Scientist: The starting design is a nanobody of 115 residues, and its target is a carrier domain-containing protein from an unclassified Runella, or possibly one domain of it.

Target sequence: MVFDLVDLRQFMHRRYGIDPAKIHLGSELVADLGLDELDRIELFMYLEQRYEAIFPDESLIRYESILELIIYVVLKKMEEAIPKSPFFMAV

Starting design: EVQLVESGGGLVQAGESLRLSCAASGSTDPISRMGWYRQPPGKQREGVAAITDDGTTMYAESVKGRFAISKANAKNTVYLQMNSLRPEDTAVYYCKVIIRGRIYWGQGTQVTVSS

Backbone model:
């Protein structure tokens, strides 16, 4: 599973008017990038569609950085990749 | 030159409705997002609702179920239907549009809800 930070920067520039150069792994969504509640809702919808992931209520990730978003997406996709077969569950 | 013309504000009683509109002109580029923000007295500006070019709608939790955002693409116009208004909805309401990564703001329209 590969997270595309270039794609994320372009999306945020197009939808929120944020300078792509300000978007780093350590950038905090609210404190550094100024995303409001609506921006974060749309960002999570984008990530859900792009990576086929399910995010919790946006209030739970209100203060997350770009890196924290990447980690959450990666971990969620890893969780979905764990086999659920009856044989696996019985071992 | 991008210009935003807002209308529809006013003074109403609690429980009544208002409809805001915002028409964007002066650009041939697609509008990627249109929305409404508000600044209550003594508070910072906060997001209310937005709609994207593909029709996806977003609402702040405080207005969900009471407000409805819509758009008329042919007119580059966004609407905010505000139902069941409360005194805490009193604010200056601003239109915001995003075109090619640039943010444009309207001048604002006052909405006052008396109890």
């Amino acid at each position: 599973m590969v997270f595309d930070l270039v794609d994320l920067r372009q999306f945020m520039h197009r939808r929120y008017g944020i300078d792509p150069a300000k978007i780093h792994l350590g950038s905090e969504l609210v404190a550094d990038l100024g995303l409001d509640e609506l921006d974060r809702i749309e960002l999570f919808m984008y990530l859900e569609q792009r990576y086929e992931a399910i995010f919790p209520d946006e209030s739970l990730i209100r203060y997350e950085s770009i890196l924290e978003l990447i980690i959450y997406v990666v971990l969620k996709k890893m969780e979905e990749a764990i086999p659920k077969s009856p044989f696996f569950m019985a071992v | 030159e991008v210009q935003l013309v807002e209308s529809g504000g006013g003074l109403v009683q609690a429980g009544e409705s208002l409809r805001l509109s915002c028409a964007a002109s002066g650009s041939t580029d697609p509008i990627s997002r249109m929305g409404w923000y508000r600044q209550p007295p003594g508070k910072q500006r906060e997001g209310v609702a937005a709609i994207t070019d593909d029709g996806t709608t977003m609402y702040a939790e405080s207005v969900k179920g009471r407000f409805a955002i819509s758009k008329a693409n042919a007119k580059n116009t966004v609407y905010l239907q505000m139902n069941s208004l409360r005194p805490e909805d009193t604010a200056v309401y601003y239109c915001k549009v995003i075109i090619r990564g640039r943010i444009y703001w309207g001048q604002g329209t006052q909405v006052t809800v008396s109890s």

How does the binder sit?

Colleague: It lies across a mostly helical site. Numbering each chain sequentially, without an antibody scheme, binder S32 in CDR1 hydrogen-bonds to the backbone of target R14, while binder R33 rests against target Y16 and forms salt bridges with D39 and E42. In CDR2, binder D53 pairs with target R14 and R15, and binder T52, T56 and M58 meet target R15, M45 and the I41/E42 patch, respectively.

In CDR3, binder I98 and I103 lie against target Y16 and G17. From the framework, Y37 hydrogen-bonds to target D36, and E61 makes a backbone hydrogen bond with target E37. All structures and binding effects here are computed, and would need experiments to confirm them.

Scientist: Could I98->T cost the binder some of its grip on the target?

Colleague: Yes, the predicted grip loosens. Isoleucine offers a nonpolar surface to target Y16, whereas threonine is smaller and more polar. This design cannot be placed reliably, so its new contacts are unknown.

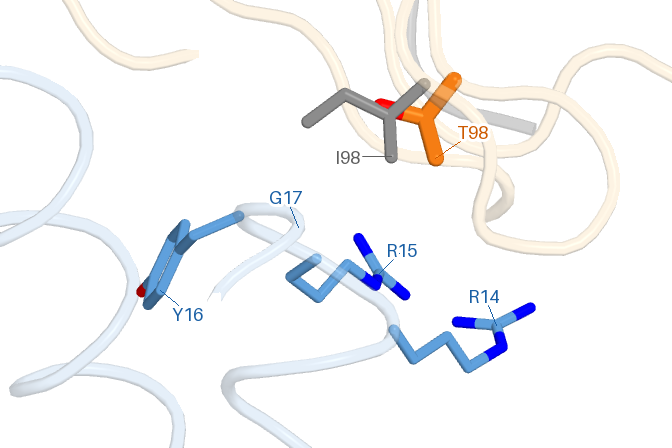
I98->T is overlaid on the starting pose near target R15 and Y16, with the old side chain gray, the new one orange and target residues blue. Dashes in these pictures mark polar contacts in a single prediction; the text goes by what most predictions agree on, which may be fewer bonds.

Scientist: What does R33->Y do to the binder's affinity?

Colleague: It lowers the predicted affinity, and the pose becomes uncertain. A neutral tyrosine cannot reproduce arginine's salt bridges with target D39 and E42, so losing the positive charge is a plausible cause.

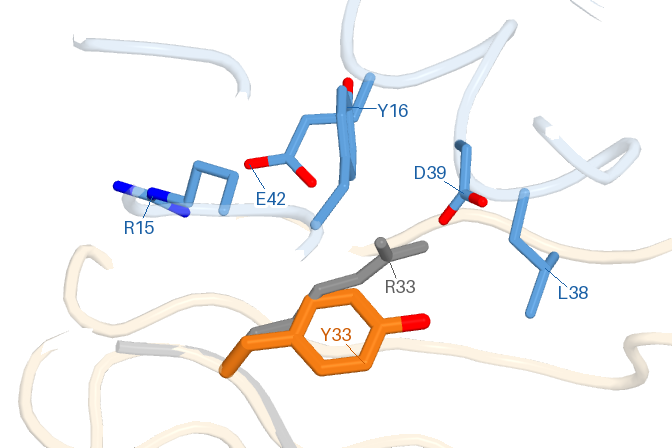
R33->Y is overlaid on the starting pose beside target Y16, D39 and E42.

Scientist: Tell me plainly whether I98->Q helps or harms binding.

Colleague: It is predicted to harm it. Glutamine puts a flexible, polar amide where isoleucine meets target Y16. No dependable pose emerges, but the starting design may rely on that nonpolar contact.

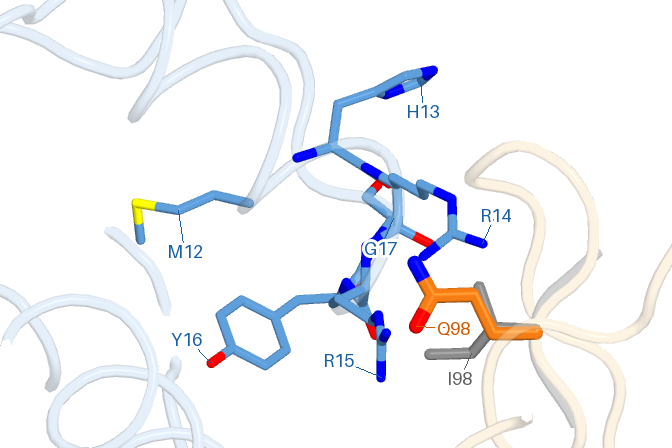
I98->Q is overlaid on the starting pose along target M12 through G17.

Scientist: Compared with the best design so far, does Y59->P improve binding?

Colleague: No, predicted binding declines. Binder Y59 only grazes target L38 and I41, and the new placement is unclear, so contacts explain little. Proline removes a backbone hydrogen-bond donor and may distort the strand here.

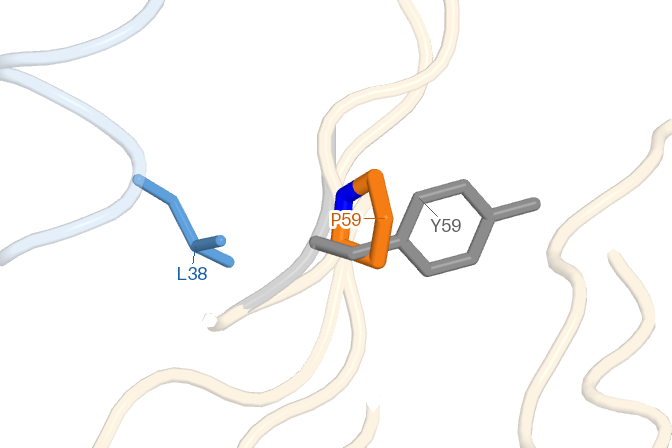
Y59->P is overlaid on the starting pose near target L38.

Scientist: What happens when the binder carries S32->T, I98->T and G101->Y?

Colleague: Predicted binding stays about level. Binder T32 keeps serine's contacts with target R14 and adds a backbone hydrogen bond to R15. Binder T98 leaves target Y16 to lie against R15 and hydrogen-bond to its backbone. Binder Y101 rests on target H13 and R14, where glycine only skims H13 and G17.

Those gains may be offset elsewhere, since binder E61 loses target E37 and binder I103 loses target G17. The starting design remains the best so far.

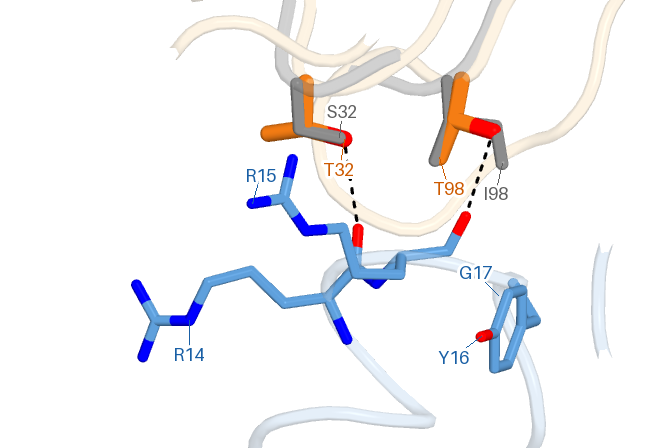
I98->T and S32->T are shown with target R14, R15, Y16 and G17.

Scientist: Would you expect T57->N to destabilise the complex?

Colleague: Yes, I would expect it to. Binder T57, in CDR2, has no lasting contact with the target, and the asparagine design has no clear pose, so the contacts do not explain this result.

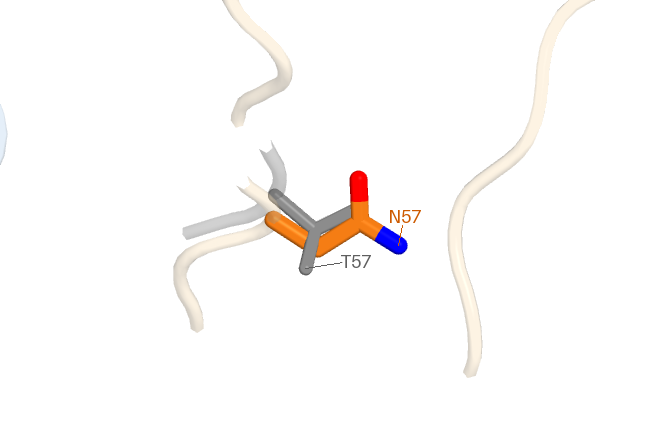
T57->N is overlaid on the starting pose, with no target residue close enough to draw.

Scientist: Could Y59->H, G101->F and I103->L together cost the binder some grip?

Colleague: Yes, the modelled grip loosens. Originally, binder Y59 and G101 only brush the target, while I103 sits against target G17. The changes shrink one ring, add another and move a side-chain branch. With the resulting pose uncertain, none can be singled out.

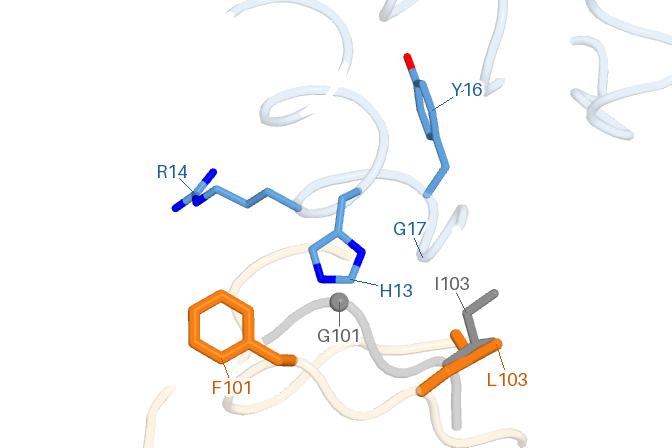
G101->F and I103->L are overlaid on the starting pose near target H13, R14, Y16 and G17.

Scientist: What does G101->D do to affinity?

Colleague: It lowers the computed affinity and leaves the placement unresolved. Aspartate brings a charge close to target H13 and G17. It may be costly to strip of water there, or CDR3 may accommodate it poorly.

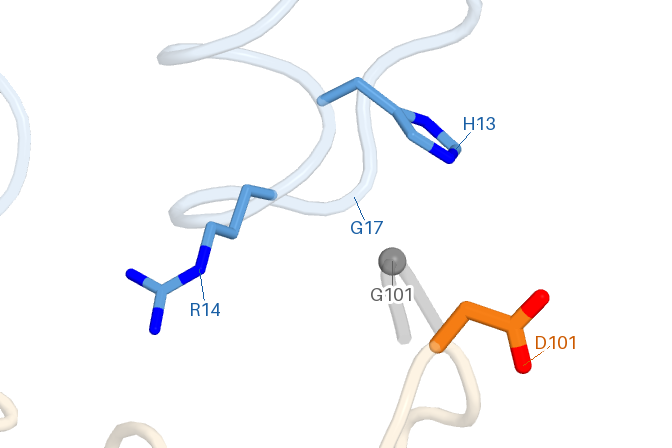
G101->D is overlaid on the starting pose beside target H13, R14 and G17.

Scientist: Do R33->S, T56->D and G101->K together help or harm?

Colleague: They harm predicted binding. Serine gives up the charge that pairs with target D39 and E42, aspartate puts a charge beside nonpolar target M45, and lysine approaches the basic stretch around target R14. Any could contribute, and there is no trustworthy pose to consult.

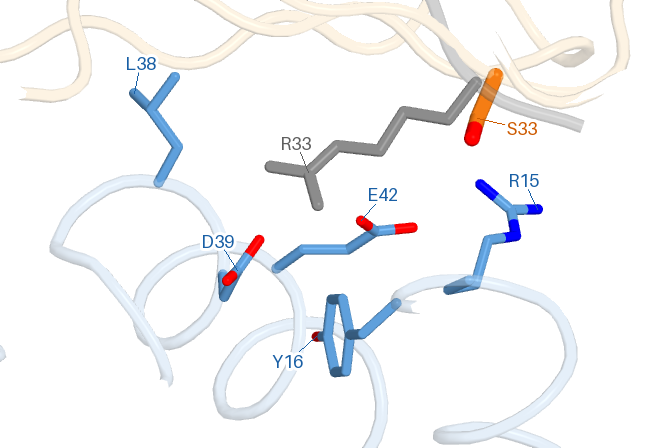
R33->S is overlaid on the starting pose near target Y16, D39 and E42.

Scientist: Does a design with T52->H, D53->N and Y59->F improve on the best so far?

Colleague: No, modelled binding declines. Asparagine lacks the charge behind binder D53's salt bridges with target R14 and R15, histidine adds bulk beside R15, and phenylalanine drops a hydroxyl at the interface's edge. Charge loss is a reasonable suspect, but it is not isolated and the new contacts are uncertain.

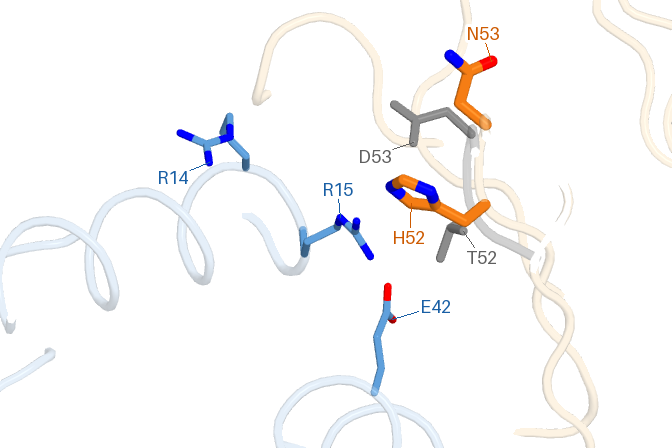
T52->H and D53->N are shown with target R14, R15 and E42.

Scientist: What happens with T52->Y, D53->Y and G101->Y?

Colleague: Binding is predicted to deteriorate, with no settled pose. Large rings could crowd target R14 and R15, which also lose their acidic partner, binder D53. None of the changes up to here is carried forward.

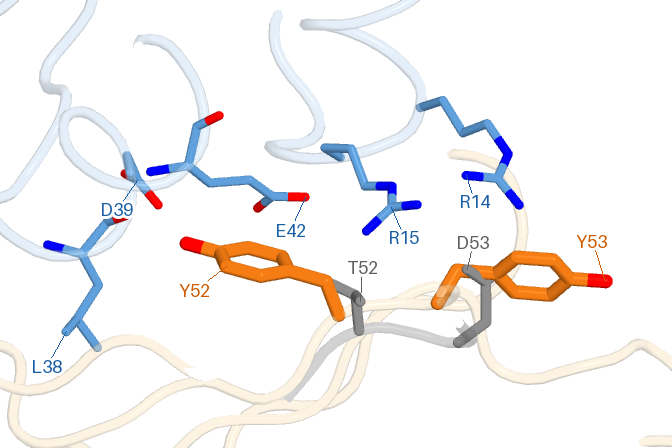
T52->Y and D53->Y are overlaid on the starting pose near target R14, R15 and E42.

Scientist: Would you expect M58->P, G101->A and I103->V to destabilise the complex?

Colleague: No, the complex is predicted to be more stable, making this the best design so far. Binder P58 keeps methionine's contacts with target I41 and E42 and adds L38, so its compact nonpolar ring seems to suit that helix face. Binder A101 settles against target H13, while binder V103 gives up target G17 and only brushes Y16.

Elsewhere, target R15 gains contact with binder R33 and a salt bridge with binder D54, though binder E61 loses its bond to target E37. The changes share the credit, and all three are kept.

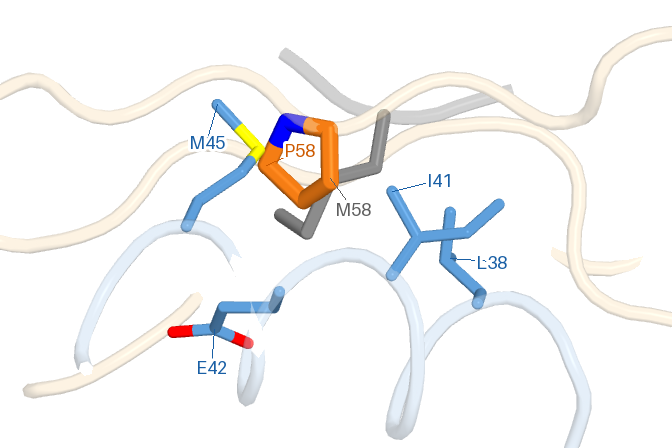
M58->P is shown with target L38, I41, E42 and M45.

Scientist: On this design, could I98->T cost the binder some grip?

Colleague: No, the predicted grip tightens, and the change is kept. Binder T98 trades isoleucine's contact with target Y16 for contact with R15 and a hydrogen bond to its backbone, which isoleucine's side chain cannot make. The same change is unfavourable alone in the starting design, so the intervening changes may help position the hydroxyl. A side chain's value can depend on the sequence around it.

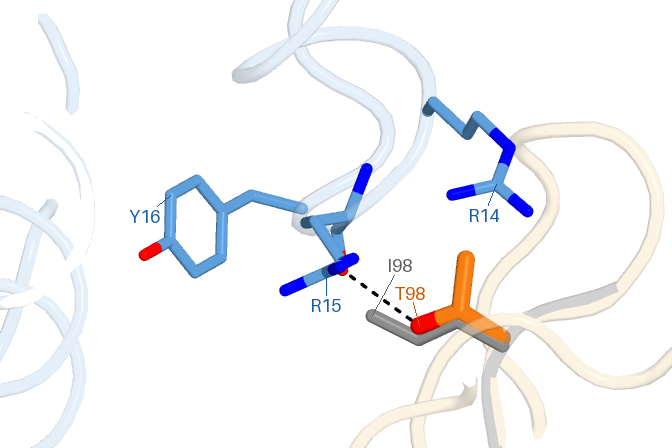
I98->T is shown with target R14, R15 and Y16.

Scientist: What do S32->D, D53->E and P58->F do to affinity?

Colleague: They lower the predicted affinity, so they are dropped. Binder D32 gains a salt bridge with target R14 but loses the hydrogen bond to its backbone. The longer binder E53 pairs with target R14 but no longer R15, and binder F58 reaches target M45 at the expense of L38.

Binder R33 and D54 also lose target R15, and binder Y37 loses target L38. This suggests that adding negative charge near the target's arginines is not enough without the fit to match.

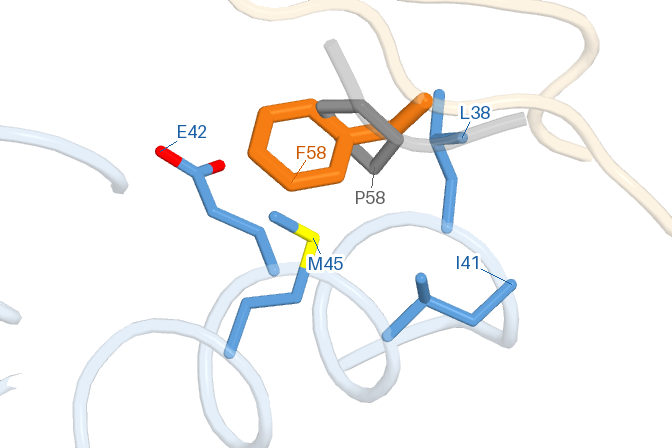
P58->F is shown with target L38, I41, E42 and M45.

Scientist: Tell me plainly whether I31->F helps or harms.

Colleague: It helps predicted binding and joins the best design so far. Neither residue at this CDR1 position keeps steady contact with the target, so contacts do not explain the gain. The ring might support the loop carrying binder S32 and R33, but that is conjecture.

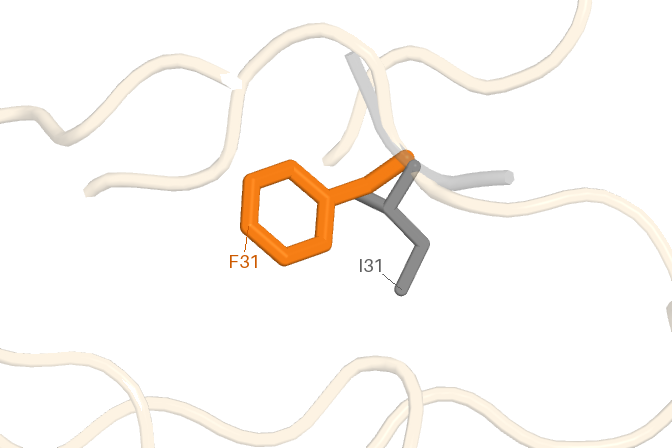
I31->F is shown with no target residue close enough to draw.

Scientist: Compared with that design, do S32->D, P58->F and A101->G improve binding?

Colleague: No, predicted binding declines sharply. Binder D32 again swaps the hydrogen bond to target R14's backbone for a salt bridge, and binder F58 again trades target L38 for M45. Without alanine's methyl group, binder G101 only skims target H13, R14 and G17.

Binder E61 regains its bond to target E37, but binder Y37, T52 and D54 lose their links to target D39, E42 and R15, respectively. The size of the drop cannot be assigned to any one change.

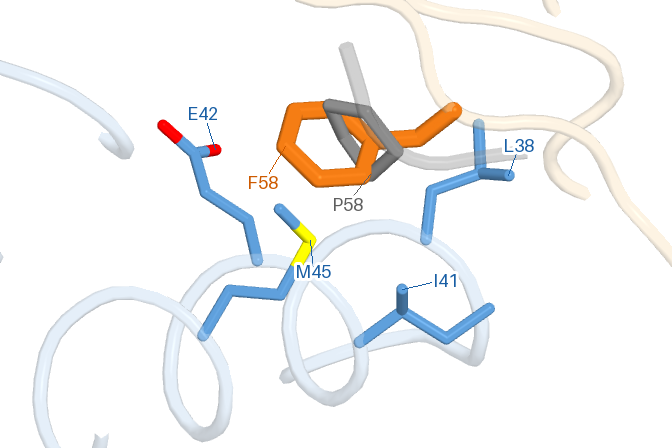
P58->F is shown beside target L38, I41, E42 and M45.

Scientist: Which design is best overall?

Colleague: The one carrying I31->F, M58->P, I98->T, G101->A and I103->V. It is predicted to bind far better than the start, with moderate confidence in its modelled interface.

Final design: EVQLVESGGGLVQAGESLRLSCAASGSTDPFSRMGWYRQPPGKQREGVAAITDDGTTPYAESVKGRFAISKANAKNTVYLQMNSLRPEDTAVYYCKVTIRARVYWGQGTQVTVSS

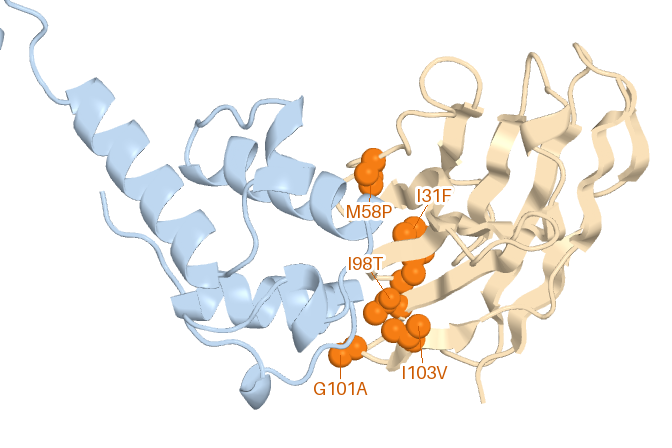
The whole final complex shows the target in pale blue and the binder in pale orange, with side chains that differ from the start as orange spheres.

Scientist: So what does this target want from a binder?

Colleague: The predictions favor well-placed opposite charges: binder R33 facing target D39 and E42, binder D53 facing target R14 and R15, and binder D54 also reaching R15. Small hydroxyl side chains at binder 32 and 98 suit the backbone of target R14 and R15, although T98 shows a gain only alongside P58, A101 and V103.

They also favor compact side chains, with binder P58 against target L38, I41 and E42, binder A101 against target H13, and binder T52 and T56 retained. Framework Y37 supplies hydrogen bonds to target D36 and D39, while binder F31 appears to help indirectly.

They argue against tyrosine at binder 33, asparagine at 57, proline at 59, glutamine at 98 and aspartate at 101, each tried alone in the starting design. Replacing binder D53, or pairing D32 with a bulky F58, also looks unfavourable, though that evidence comes only from combined changes.